The target is an arthropod collagen alpha-1(XI) chain-like protein, or possibly one domain of it. Its site is a set of strands and loops that mixes hydrophobic patches with charged side chains.

Target sequence: MPYDAVYVYCNMSSGGETCVFPDIHSSQMPNIPWRKEGDKTDWYSNLRGGFKITYETVGPVQMNFLRLLSQNGYQNFTYTCINSAAWFNAKSNSYDMAVKFMGENSIQFSSEQGSPKVDVLVDGCKTRKSKSETVFEIRTNKLDSLPLTDFYPIDYGLPHQAFGFEVGPVCFK

Starting antibody Fv: VH: EVKLLESGPGLVAPSESLSITCTISGFPAEYFRFSWIRQPPGKGLEWLGVILASGLTNFNSLFKSRLSITRDNSKSQVFLEMDSLQTDDTAMYYCAKDIIGLGMEYWGQGTSVTVSS VL: EIVMTQSPKFMSTSIGDRVNITCKATQNINNYVTWYQQKPGQSPQALIFLANLRDTGVPARFTGSGSGTDFTLTINNVKSEDLADYFCLQTNQYPLTFGSGTKLEIK

This is the structural model for those sequences.
Amino acid sequence: MPYDAVYVYCNMSSGGETCVFPDIHSSQMPNIPWRKEGDKTDWYSNLRGGFKITYETVGPVQMNFLRLLSQNGYQNFTYTCINSAAWFNAKSNSYDMAVKFMGENSIQFSSEQGSPKVDVLVDGCKTRKSKSETVFEIRTNKLDSLPLTDFYPIDYGLPHQAFGFEVGPVCFK
Amino acid sequence: EVKLLESGPGLVAPSESLSITCTISGFPAEYFRFSWIRQPPGKGLEWLGVILASGLTNFNSLFKSRLSITRDNSKSQVFLEMDSLQTDDTAMYYCAKDIIGLGMEYWGQGTSVTVSS
Amino acid sequence: EIVMTQSPKFMSTSIGDRVNITCKATQNINNYVTWYQQKPGQSPQALIFLANLRDTGVPARFTGSGSGTDFTLTINNVKSEDLADYFCLQTNQYPLTFGSGTKLEIK
């Protein structure tokens, strides 16, 4: 792997995982009071100032190599919120404002029945009050569904609301 | 109940190294980023650096050459290491939970470090 | 790196007064400012984030304003418990940088 040492590492404390970071320019965004175009929600990459999460410093060949050597994969995604829900909406007692994710091969992850599973490790955003964080984990043996490339926020658009995010490395084992 | 607790040596001789442990409880620390901040006696706050959930770090350039920040997620601990201490490194040292774009959310109580012979 | 110039360094005021503390950034940081209060012998606590959004439990007499490079923390109807040091922090980019602080004393 001629120039990949910076972008791939082994996590020996977790039993020999190999992890790939997203490209630095697409890996995070601070809280912004995002606006809806035409009062409609959209994929983050389609928002004004939004972008796809990319992994080009490793590239698709090296990514496929890691998948072929592995049985399982996971990736964490942290959603930061101000006055907005990320998953459970405690006010409505429902998932009406749950974020969706886009992985590779157009595979989506959502709260809907029949969707590939989304684990919610911490759901601080459920009260829709003040600043907090919700931590998601996608864990799967369908390795061609990883890594995550986009997400679909729901609960935004009011002046007192904001969201941001941090994309964790995709890890294969 | 969210809690961050710093534990350090108290007294350090000049030119020696400093090691401080931040122990986190009340939430699963492995998913979050943590900053280190210091405050010299009677003076303002200085941000030292951050460690991300992934283990990646970013340091204040004034301290970068002599700082190391690491974490042990199995113990819910974050560590600050600083080399070549001088008397002007005497300060209260804090760890804090960091949220991107918002700064430090929860602060530890701090640990006092005095650099003198 | 972004420098935050905070003023005044020191302010003595009376209960019931209105106090303004300012921070100026060396470049546009949009609304990425957090204000902290540090009471004697305590760790800092956040008051205002994103320039004007109060943290949970912060009294309404604390307000933040400004955008771009000029930011203000206003304390209306000052109370004795407001005796503290106050700091701004820019959160636009690393390295994070604090203002030099303002010591507020109550007459």

Residues are numbered sequentially along each chain, not by an antibody scheme. All structures and outcomes here are computed predictions, not experimental measurements.

What happens when heavy-chain S54A and L102V are combined with light-chain L53P? In the starting design, the serine touches target F21, both leucines touch target I82, and heavy-chain L102 also meets target K131.

Prediction: The mutant is far less likely to bind, by the model, and has no reliable pose. Proline may distort its loop while the smaller side chains loosen the packing, but these effects cannot be separated.

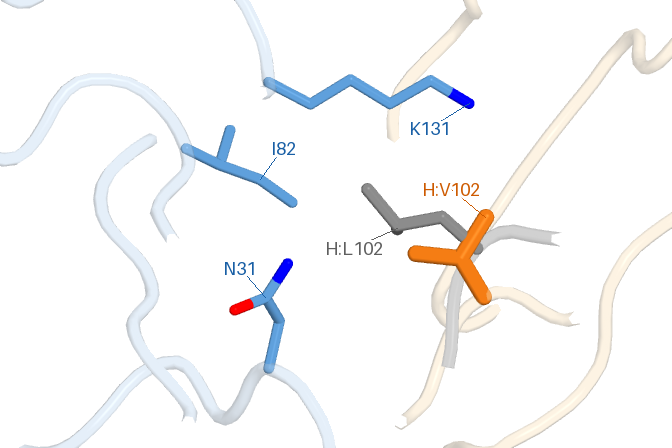
Heavy-chain L102V is shown with the old side chain in gray, the new one in orange, and target N31, I82 and K131 in blue. In every panel, a dashed line is a polar contact in that particular model; only those that persist from model to model count as bonds in the text.

How do heavy-chain R33I, G101I and L102R fare together? The original arginine hydrogen-bonds to target Q28 and forms a salt bridge with E166, the glycine grazes target P30, and the leucine lies against target I82 and K131.

Prediction: These edits are expected to reduce affinity greatly, and no dependable complex emerges. Plausible causes include giving up the salt bridge and placing a positive charge beside target K131.

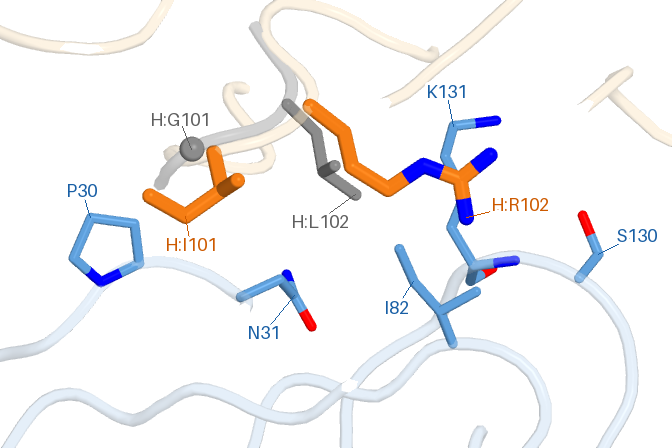
Heavy-chain L102R and G101I are laid onto the earlier design's pose, near target P30, I82 and K131.

What about heavy-chain F32Y with L102S? The phenylalanine rests on target V122, E133 and V135, and the leucine on target I82 and K131.

Prediction: This pair is far inferior to the starting design by the score, and its placement is uncertain. Both edits bring a hydroxyl to a partly hydrophobic surface, which may be costly without a hydrogen-bond partner.

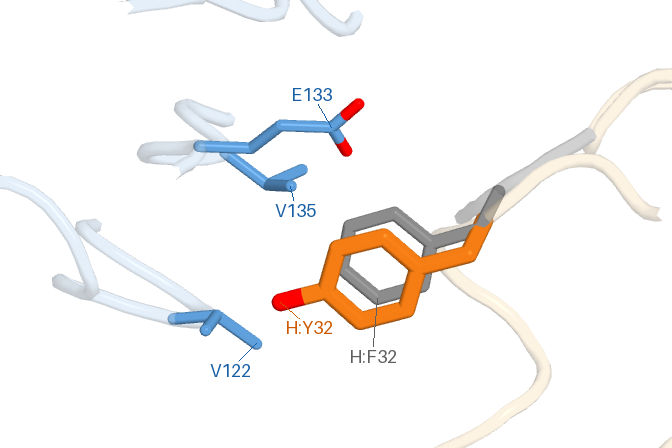
Heavy-chain F32Y appears beside target V122, E133 and V135.

What follows from heavy-chain K97Y and I100W? Within CDR-H3, the lysine forms a salt bridge with target E133, and the isoleucine contacts target Q28 and P30.

Prediction: The mutant is predicted to bind much worse, with no trustworthy pose. Tyrosine cannot replace the lysine's charge, and tryptophan may fit poorly, though neither edit is tested alone.

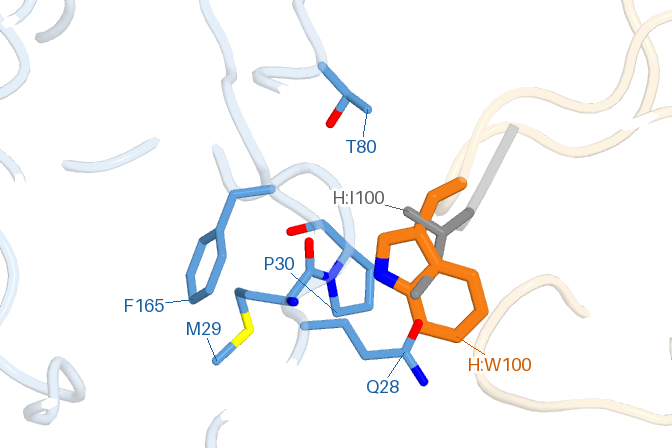
Heavy-chain I100W is drawn with target Q28, M29, P30, T80 and F165.

What does heavy-chain E105K do alone? This CDR-H3 glutamate lies against target K131 and close to the like charge of target E133.

Prediction: The reversal is predicted to be severely damaging, and the model cannot place the antibody reliably. Any relief of repulsion from target E133 is probably outweighed by new repulsion from K131. A charge has to suit all its neighbours.

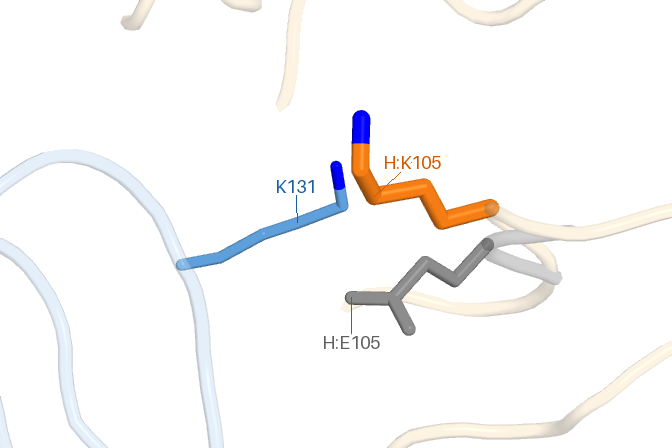
Heavy-chain E105K is overlaid on the earlier design's pose beside target K131.

How does light-chain Y32F affect the interface? This CDR-L1 tyrosine sits against target P30 and hydrogen-bonds to the backbone of target N31.

Prediction: The mutant is predicted to bind better and becomes the best design so far. Phenylalanine loses the hydrogen bond, keeps the contact with target P30 and adds one with I32. Nonpolar packing seems to be worth more here than the hydroxyl.

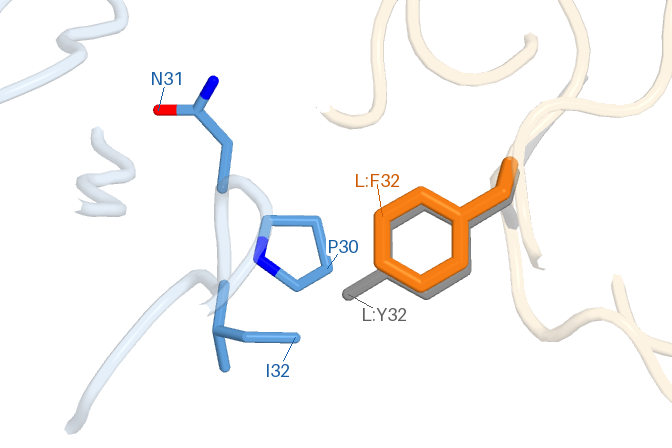
Light-chain Y32F is shown with target P30, N31 and I32.

What if heavy-chain I99T accompanies light-chain D55K? The isoleucine touches target T80 and E133, while the aspartate forms a salt bridge with target K131.

Prediction: By the model, this mutant is much less likely to bind than the best design so far. Its pose is unresolved. Turning an attraction to target K131 into a repulsion is a likely cause, and the more polar threonine may contribute.

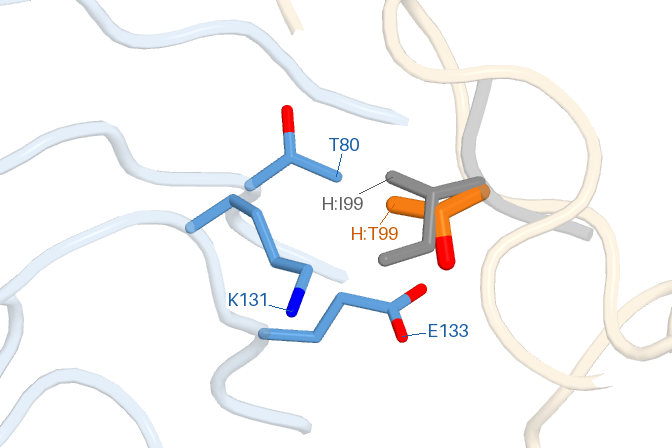
Heavy-chain I99T is placed on the earlier design's pose with target T80, K131 and E133.

How does light-chain F32M compare? The phenylalanine ring now lies against target P30 and I32.

Prediction: The edit is predicted to be tolerated, with about the same result, and is not carried forward. Methionine retains only the contact with target P30, suggesting that a nonpolar side chain can serve here without being aromatic.

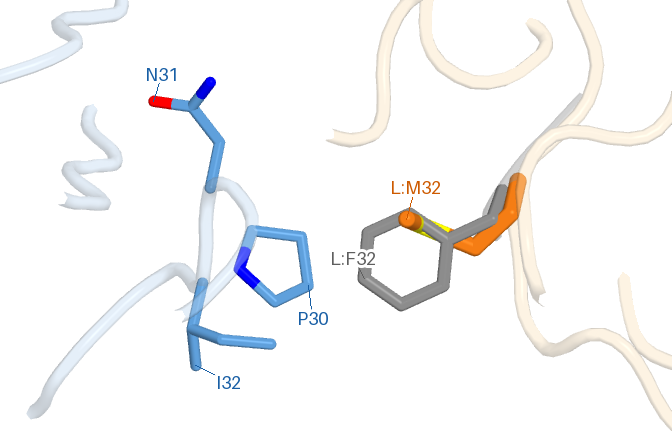
Light-chain F32M appears next to target P30, N31 and I32.

What comes of light-chain L53F? This CDR-L2 leucine contacts target I82.

Prediction: Affinity is expected to stay about the same, so leucine remains. The ring keeps the contact with target I82 and also reaches H160, but that added contact brings no evident benefit.

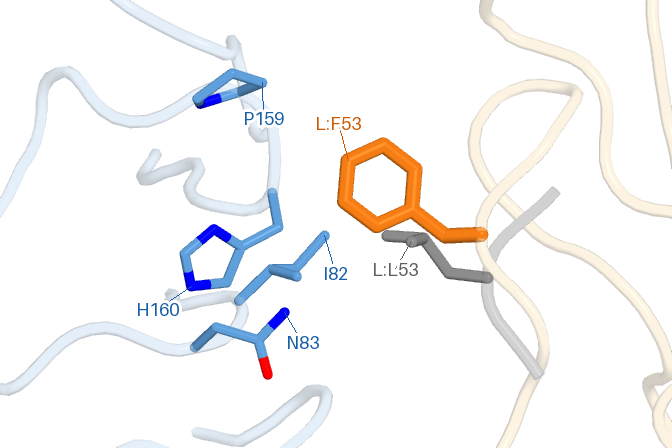
Light-chain L53F is drawn among target I82, N83, P159 and H160.

What is the effect of heavy-chain S54R? This CDR-H2 serine rests against target F21.

Prediction: The edit is expected to reduce affinity sharply. Arginine still touches target F21, so the contacts do not explain the drop. Its bulk or charge may be hard to accommodate there.

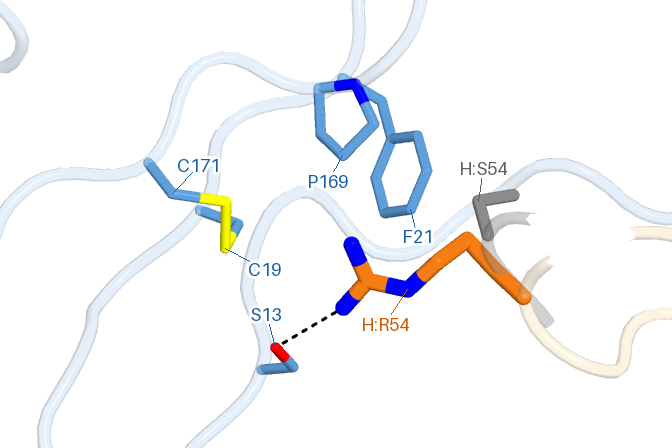
Heavy-chain S54R is shown with target S13, C19, F21, P169 and C171.

How do heavy-chain I100Y, G101S and L102V work together? Along CDR-H3, the isoleucine meets target Q28 and P30, the glycine only brushes P30, and the leucine contacts target I82 and K131.

Prediction: The mutant is superior by the score, and all three edits join the best design so far. Heavy-chain Y100 spreads across target Q28, M29 and P30, and its backbone hydrogen-bonds to target N31. Heavy-chain S101 touches target P30 and hydrogen-bonds to both the backbone and side chain of N31. Heavy-chain V102 keeps target K131 but leaves I82.

Nearby, light-chain F49 gains contact with target I82 and S130, while heavy-chain I99 loses target T80 and light-chain F32 loses target I32. The closer engagement of target Q28 through N31 probably explains the gain, though no single edit can take the credit.

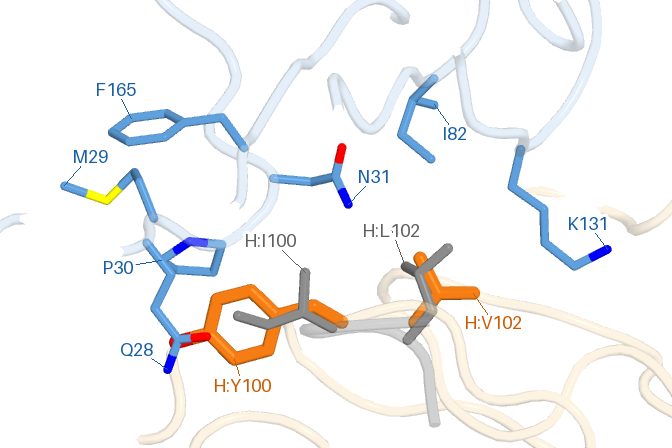
Heavy-chain I100Y and L102V appear with target Q28, M29, P30, N31, I82 and K131.

What happens with light-chain T91V and L96Y? Neither original CDR-L3 residue makes a consistent contact with the target.

Prediction: The pair is predicted to be advantageous and is carried forward. Neither new residue steadily touches the target, but heavy-chain Y100 gains contact with target E166, and heavy-chain R33 loses its hydrogen bond to target Q28. The benefit may be indirect, through the way CDR-L3 supports the neighbouring heavy-chain loops.

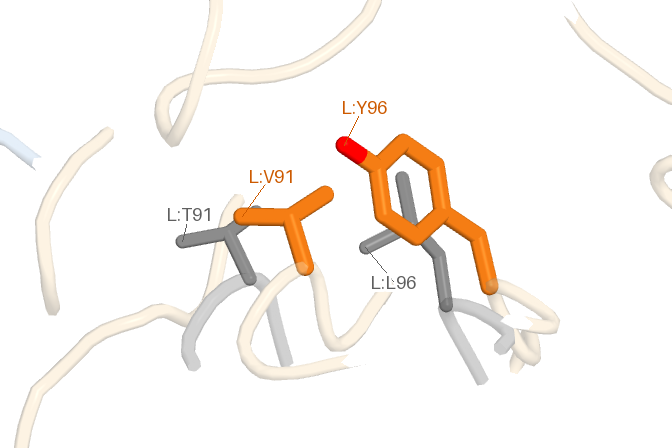
Light-chain T91V and L96Y are shown with no target residue close enough to be drawn.

What does light-chain L50A change? This CDR-L2 leucine lies against target I82.

Prediction: By the model, the mutant is about as likely to bind as the best design so far, which keeps its leucine. Alanine scarcely reaches target I82, and heavy-chain I99 loses a contact with target K131. The leucine's packing appears to contribute little.

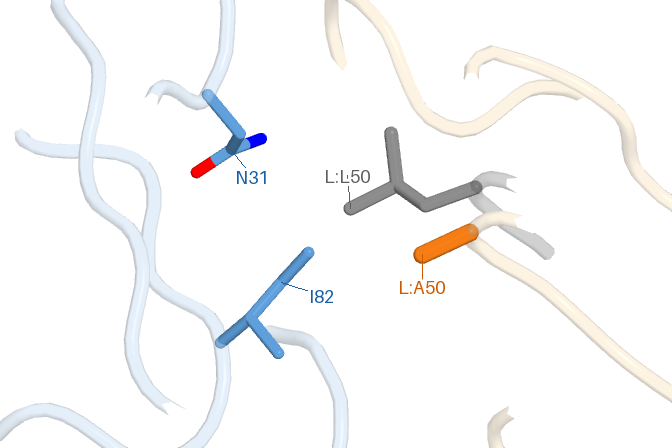
Light-chain L50A is drawn beside target N31 and I82.

How does the design respond to light-chain F32S with D55N? The phenylalanine touches target P30, and the aspartate pairs with the charge of target K131.

Prediction: It is predicted to bind far worse, and no reliable pose is found. Serine offers little nonpolar surface, while asparagine keeps the aspartate's shape without its charge. Either loss, or both, could be responsible.

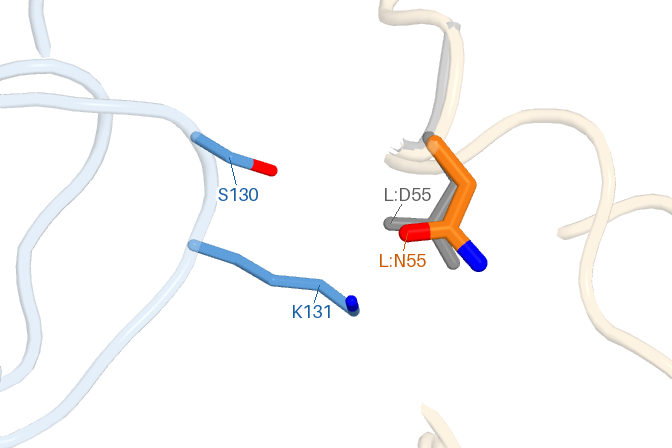
Light-chain D55N is laid onto the earlier design's pose near target S130 and K131.

What results from heavy-chain Y31I, R33M and L52I? The tyrosine covers target L121, V122 and V135, and the arginine lies against target E166 in a salt bridge. The leucine only grazes that glutamate.

Prediction: Together the edits are predicted to be highly damaging, leaving the complex unresolved. The missing salt bridge is a plausible cause, and isoleucine may cover the hydrophobic patch less well than a ring.

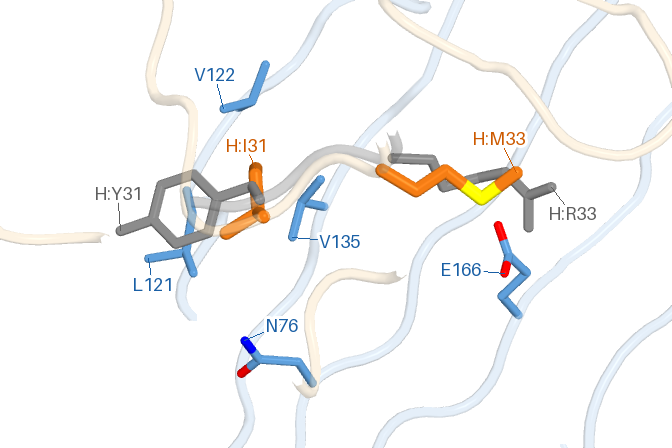
Heavy-chain Y31I and R33M are overlaid on the earlier design's pose with target L121, V122, V135 and E166.

What about heavy-chain L52Y and E105A with light-chain N92R? The leucine skims target E166, and the asparagine has no lasting target contact. The glutamate, still near target E133, now both touches target K131 and forms a salt bridge with it.

Prediction: By the score, this mutant is far inferior. Alanine touches target K131 without the salt bridge, and neither the tyrosine nor the arginine finds a steady partner on the target. Heavy-chain S54 and L56 lose target F21, while light-chain L53, D55 and T56 gain contacts with target I82, K131 and S130, respectively. Those gains apparently cannot offset the lost charge pair and packing.

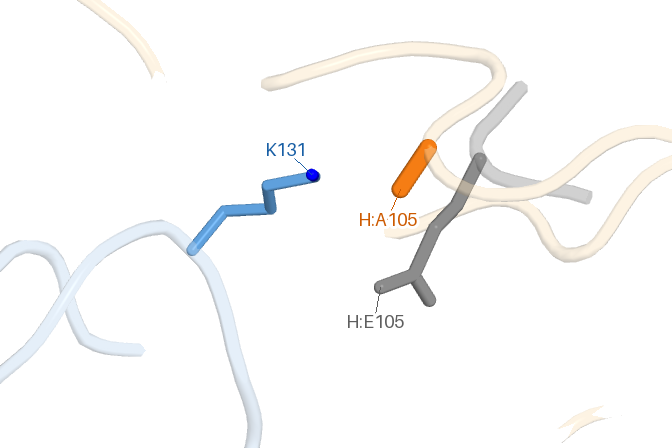
Heavy-chain E105A is shown beside target K131.

What does heavy-chain R33L do by itself? This CDR-H1 arginine rests against target E166 and forms a salt bridge with it.

Prediction: The edit is expected to reduce affinity greatly, and the pose becomes uncertain. Mutants carrying isoleucine or methionine here fare similarly, and this isolated edit supports the inference that hydrophobic bulk cannot replace the charge pair.

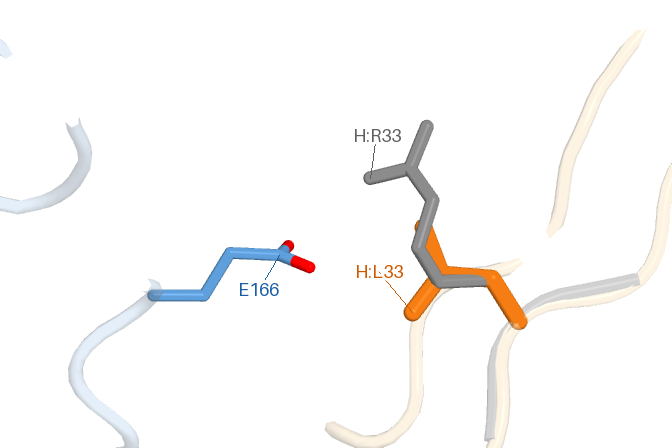
Heavy-chain R33L is placed on the earlier design's pose next to target E166.

The best design overall carries heavy-chain I100Y, G101S and L102V with light-chain Y32F, T91V and L96Y. It is predicted to bind far better than the starting design, and its interface is modelled with confidence.

Final sequence: VH: EVKLLESGPGLVAPSESLSITCTISGFPAEYFRFSWIRQPPGKGLEWLGVILASGLTNFNSLFKSRLSITRDNSKSQVFLEMDSLQTDDTAMYYCAKDIYSVGMEYWGQGTSVTVSS VL: EIVMTQSPKFMSTSIGDRVNITCKATQNINNFVTWYQQKPGQSPQALIFLANLRDTGVPARFTGSGSGTDFTLTINNVKSEDLADYFCLQVNQYPYTFGSGTKLEIK

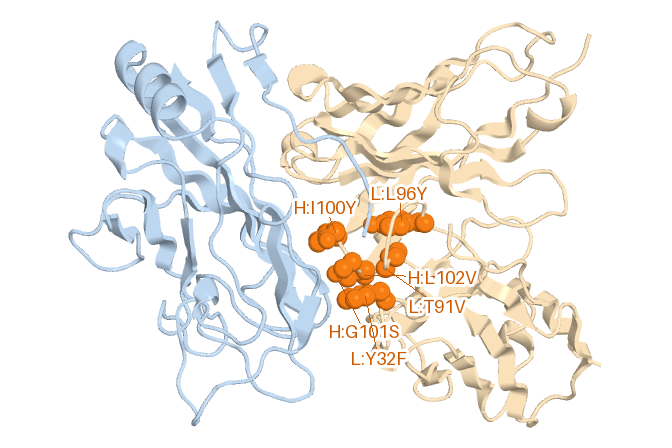
The whole final complex shows the target in pale blue and the binder in pale orange, with side chains that differ from the start as orange spheres.

The predictions favor a binder that matches this target's charges. Positive heavy-chain R33 and K97 face target E166 and E133, while negative heavy-chain E105 and light-chain D55 pair with target K131. Single edits support the roles of heavy-chain R33 and E105, whereas the evidence for the other two comes from combined edits.

Along target Q28 through N31, the predictions favor heavy-chain Y100 and S101, an aromatic ring beside a small hydrogen-bonding residue, introduced together with V102. Against target P30, they favor nonpolar phenylalanine or methionine at light-chain position 32. The rings of heavy-chain Y31 and F32 cover the patch around target V122, and light-chain V91 and Y96 appear to help indirectly as a pair. Near target I82 there is some freedom, with light-chain L50A and L53F each predicted to be tolerated.

The predictions argue against removing or reversing the paired charges, and against arginine at heavy-chain position 54, where a small serine sits by target F21. Less certainly, they also disfavor proline at light-chain position 53 and small polar replacements for hydrophobic packing residues.